The target was a dockerin domain-containing protein from Ruminococcus flavefaciens: MDDQFLLGDVNGDKQINAVDVLSVLAYYALIFTDKDGDYNQQQKKPADVNNDGAINAVDVSNILAYYAYVSTTKENVAALEEYIKTK

The starting binder was a minibinder of 69 residues: SNLDNAATKVKNAADEVEKKKGGTPFGRKLKNALKKSVTLAKKVAAAKTDDEFLKYADELLDVLYDILP

The site was mostly helical and hydrophobic. Target L22, L25, Y28, A29 and F32 formed one nonpolar stretch, with the charged D34 and K35 just beyond it, and another surface ran from target N56 to T72. The binder's first two helices covered the former, while its third lay mainly along the latter. Every structure and binding effect here was computed, and none was measured.

## Design 1: A13N

The predicted verdict on A13N was a neutral change. In helix 1, alanine had rested against target L30, whereas asparagine hydrogen-bonded to the backbone of target A26. Binder K20 and K21 meanwhile lost touch with target T33, which may have offset the new bond. The starting binder remained the parent sequence.

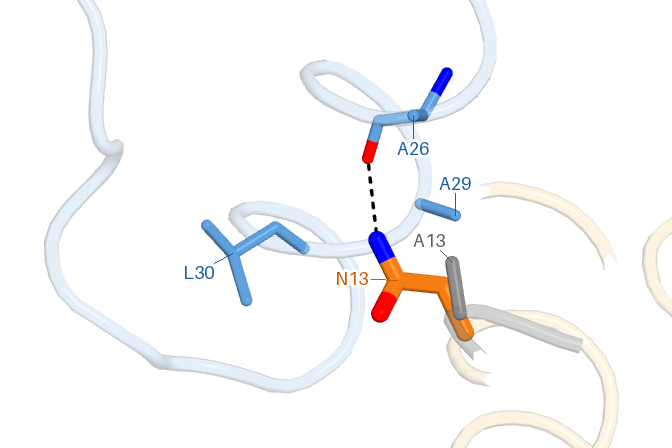
A13N beside target A26, A29 and L30, with the old side chain in gray, the new one in orange and target residues in blue. Here and below, any dashes link polar atoms that lie close in one sampled model; the discussion ignores those that don't recur across predictions.

## Design 2: V17T/K21E/L34I

V17T/K21E/L34I was predicted to make a far looser binder and was discarded. In the parent sequence, V17 had met target A29, F32 and T33, K21 had formed a salt bridge with target D34, and L34 had covered target L25 and A29. The variant could not be placed reliably, so its contacts were unknown. Glutamate near an aspartate and a hydroxyl on a nonpolar patch were both plausible liabilities, but neither was tested alone.

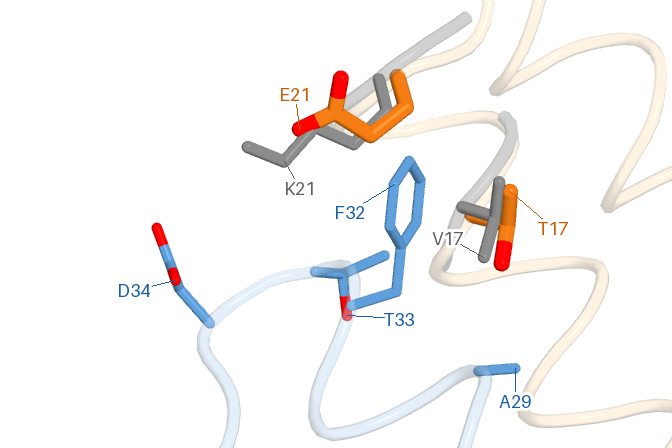
K21E and V17T with target A29, F32, T33 and D34.

## Design 3: K21I/L54G

As for K21I/L54G, the binder ended up with worse predicted binding. Isoleucine gave up the salt bridge to target D34 and only grazed target F32. In helix 3, glycine lost leucine's contact with target T72 and may also have loosened the helix. New contacts elsewhere apparently did not compensate, and the parent sequence stayed.

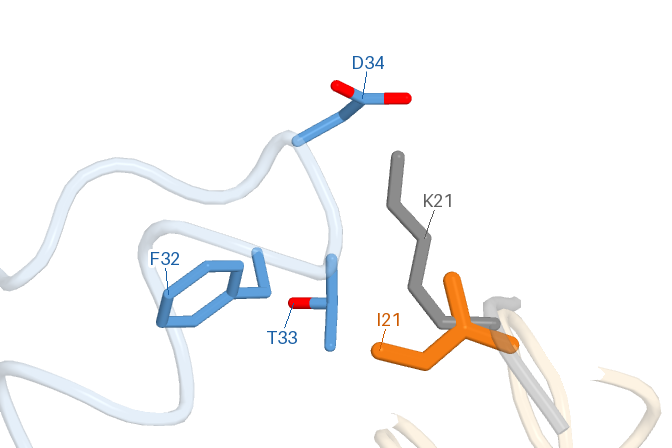
K21I with target F32, T33 and D34.

## Design 4: N2M

N2M amounted to a neutral change in the prediction and was not kept. Near the start of helix 1, asparagine and methionine both leaned on target V19, so the greasier side chain found no new partner.

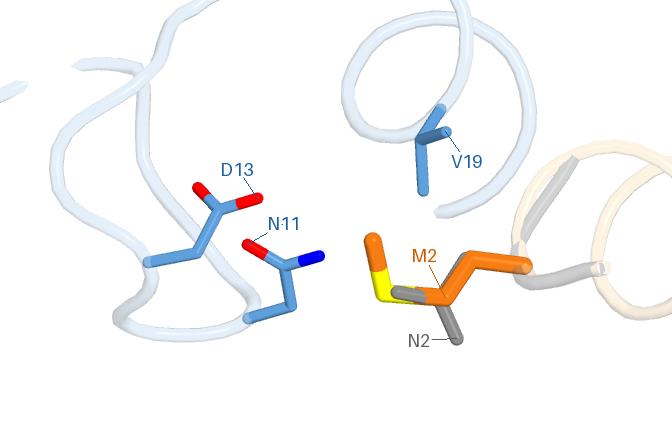
N2M with target N11, D13 and V19.

## Design 5: L30K

Relative to the parent sequence, L30K was expected to give a looser binder, and it was dropped. This helix 2 leucine had nestled against target Y28, A29 and F32, of which lysine retained only F32. A charged group probably sat poorly on so nonpolar a patch, where it would have to shed water without gaining a partner.

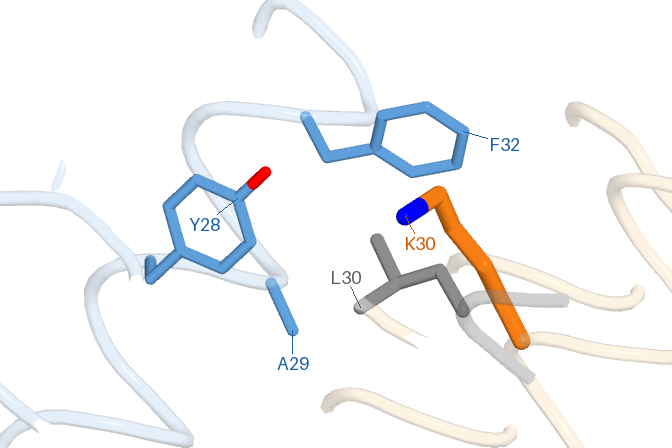
Binder substitution L30K with target Y28, A29 and F32.

## Design 6: Y65K

With Y65K, modelled binding ended up about as good as before. The helix 3 tyrosine had only brushed target S61, and lysine made no lasting contact, suggesting a peripheral position. Elsewhere, binder K9 gained a salt bridge to target D38 and binder P69 left target N56. The parent sequence was unchanged.

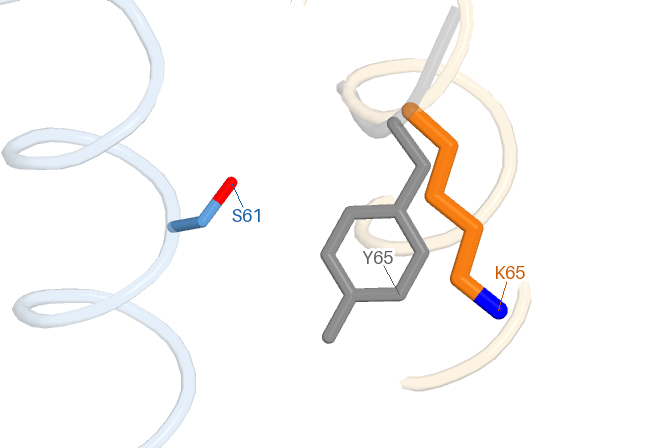
Y65K with target S61.

## Design 7: L30M

The computed result for L30M was an improvement, and it entered the parent sequence. Methionine kept leucine's contacts with target Y28 and F32, though not A29. Binder I67 now lay against target Y28 and hydrogen-bonded to it through its own backbone, while binder D50 reached target T72. Flexible like lysine but uncharged, methionine may have fitted the aromatic rings in a way that let helix 3 settle.

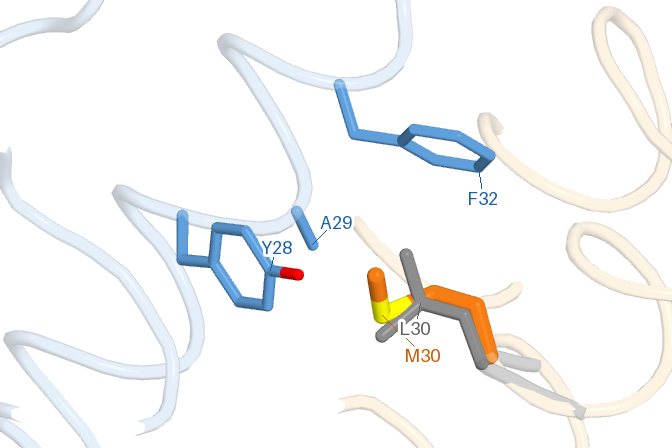
Binder substitution L30M with target Y28, A29 and F32.

## Design 8: L3A/E16P

L3A/E16P made for a looser binder in the prediction and was set aside. Leucine had covered target A18 and V19, whereas alanine only skimmed target V19 and L22. Proline removed glutamate's salt bridge to target K35 and, lacking a backbone amide hydrogen, could also have disturbed helix 1. Either substitution might have caused the loss.

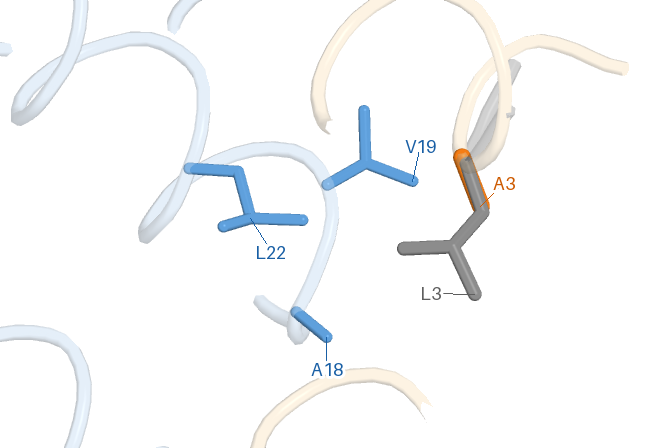
L3A with target A18, V19 and L22.

## Design 9: K9M/A13V/E16M

As for K9M/A13V/E16M, computed binding came out worse, so the parent sequence stood. Yet each new side chain on helix 1 found a partner: M9 met target A26, V13 met target A29, and M16 lay across target L30, T33 and K35. The salt bridge to target K35 was gone, however, and the added nonpolar contact may have been a poor exchange for it.

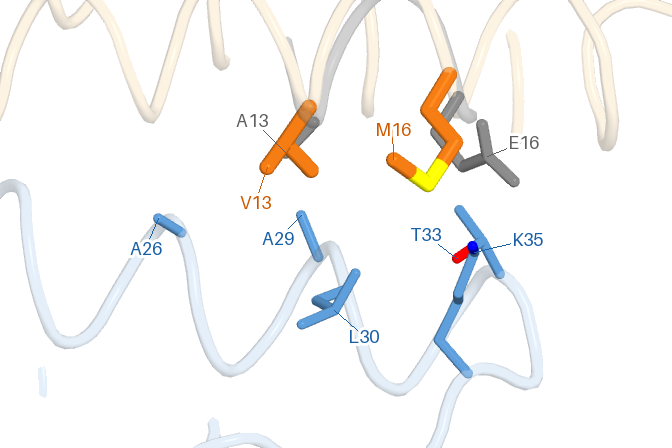
E16M and A13V with target A26, A29, L30, T33 and K35.

## Design 10: L3W/L34V/L64V

L3W/L34V/L64V was a predicted setback and was not carried forward. Tryptophan extended position 3's reach to target L22. Binder V34 held target L25 but lost A29, and binder V64 traded target L25 for A57. Valine is shorter than leucine and less comfortable in a helix, which may have spoiled the central fit, although the bulky tryptophan could have shared the blame.

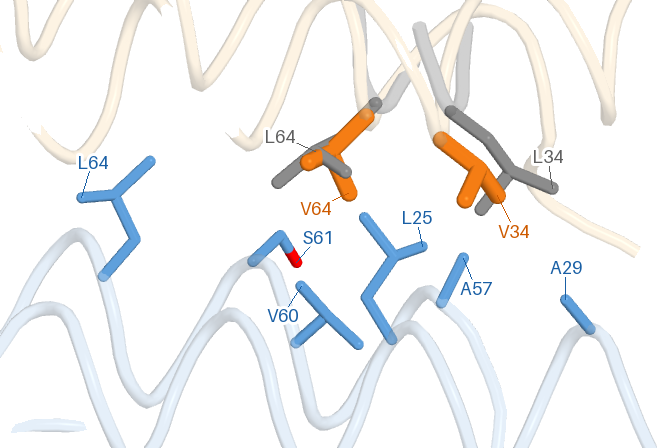
Binder substitutions L64V and L34V with target L25, A29, A57, V60, S61 and L64.

## Design 11: A13N/K20Y/L68Q

A13N/K20Y/L68Q was predicted to make a tighter binder and became the parent sequence. N13 again hydrogen-bonded to the backbone of target A26. Binder K20 had sat close to the like charge of target K35, and tyrosine instead rested against that lysine. In the binder's tail, Q68 preserved leucine's contacts with target A57 and V58. Since A13N alone had been neutral earlier, relief of charge repulsion was an attractive explanation, but no design isolated it.

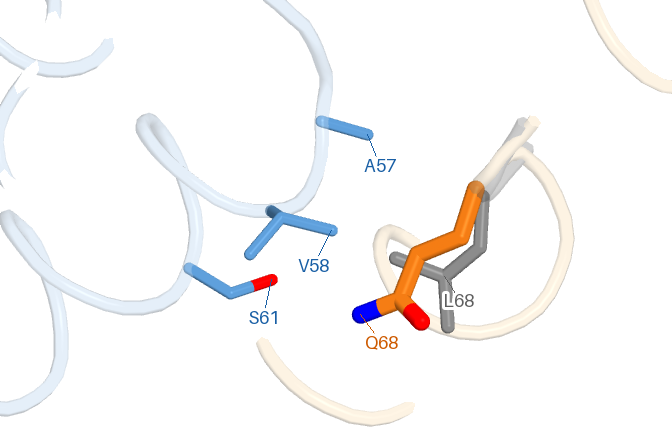
L68Q with target A57, V58 and S61.

## Design 12: T39V

With T39V, the binder was expected to bind about as well as before. Neither threonine nor the similarly shaped valine steadily engaged the target from this helix 2 position, and the substitution was left behind.

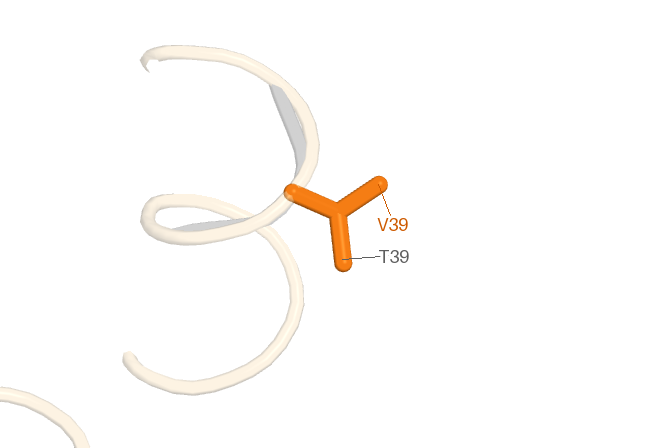
T39V, with no target residue close enough to be drawn.

## Design 13: N2M

On the updated parent sequence, the prediction for N2M was again a neutral change. Methionine simply took over asparagine's contact with target V19, and it was not retained.

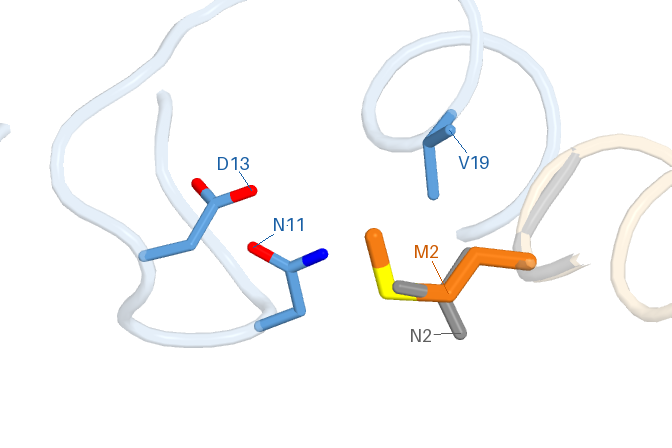
N2M beside target N11, D13 and V19.

## Design 14: N2M/F53I

N2M/F53I gave a tighter binder as modelled, and both substitutions joined the parent sequence. Position 2 still touched target V19. In helix 3, phenylalanine had met target Y67, A68 and S71, while isoleucine shifted to target A68, S71 and T72. Binder L64 also regained target S61. Because N2M alone had been neutral on the same parent, F53I probably supplied the gain, perhaps because a more compact side chain seated better against the target helix.

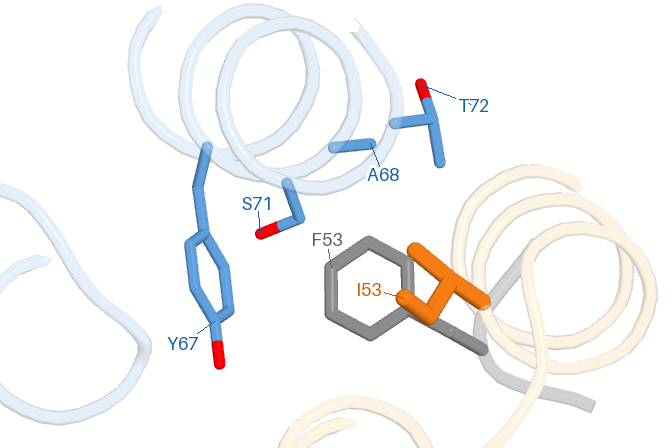
F53I with target Y67, A68, S71 and T72.

## Design 15: M30Q/V44F

As for M30Q/V44F, predicted binding ended up far worse, and the pair was rejected. Glutamine lost methionine's hold on target Y28 and F32, and binder V17 and K21 also came away from that phenylalanine. F44 kept valine's contact with target Y67 and added target L64. The result echoed L30K in suggesting that polarity did not suit binder position 30, though the extra bulk at 44 could also have shifted the binder.

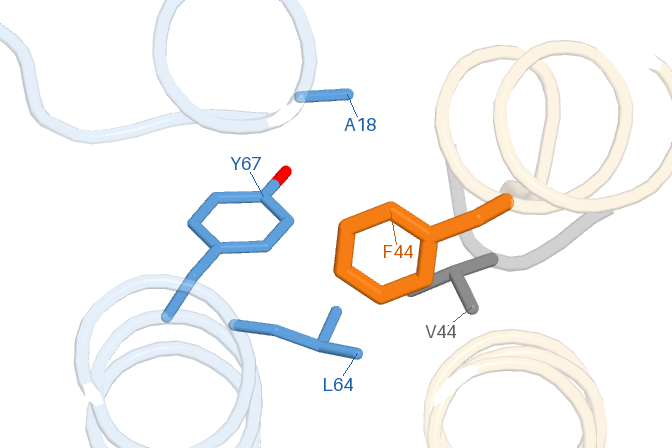
V44F with target A18, L64 and Y67.

## Design 16: E16P/V17N

The computed verdict on E16P/V17N was a setback, leaving the parent sequence in place. E16 had paired with target K35 and V17 had lain against target F32 and T33, but neither replacement held a stable contact. Binder K21 also lost its contacts, including the salt bridge to target D34. Proline beside a polar residue may have peeled this end of helix 1 away.

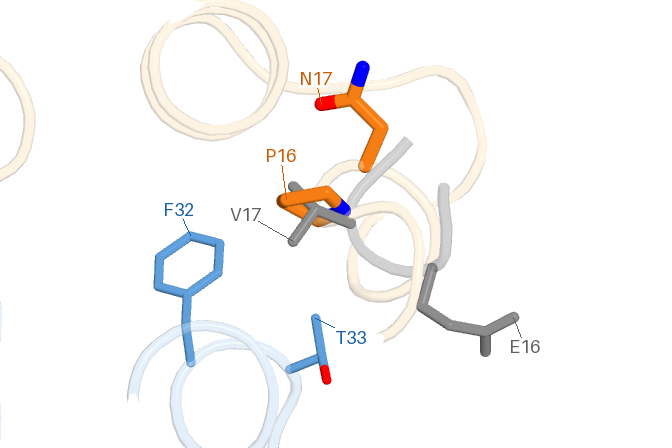
V17N and E16P with target F32 and T33, the old binder laid onto the new pose.

## What the predictions favored

The best binder was design 14, which carried N2M/A13N/K20Y/L30M/F53I/L68Q and was predicted to bind far better than the starting one: SMLDNAATKVKNNADEVEKYKGGTPFGRKMKNALKKSVTLAKKVAAAKTDDEILKYADELLDVLYDIQP

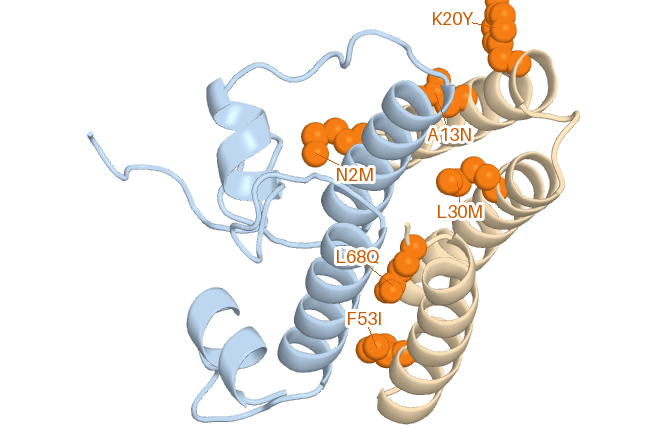
The whole final complex, with the target in pale blue, the binder in pale orange and side chains that differ from the start as orange spheres.

The predictions favored a broad nonpolar face. Binder L3, A6, V10, L34 and A41 covered the target helix from A18 to A29, while binder L60, L61 and L64 covered target V60, S61 and L64. The clearest preferences were for methionine at binder position 30, against target Y28 and F32, and for isoleucine over phenylalanine at binder position 53.

At the charged edge, the favored arrangement was an acidic binder E16 facing target K35 and a basic binder K21 facing target D34, with a nonpolar V17 between them. Binder N13, Y20 and Q68 helped as a group, whereas single substitutions at binder positions 2, 39 and 65 made little difference.

The predictions argued against lysine at binder position 30. With less certainty, because the substitutions came in combinations, they also disfavored polar residues at binder positions 17 and 30, giving up either salt bridge, shortening the interface leucines, adding bulk at 44, and placing proline or glycine in the contacting helices.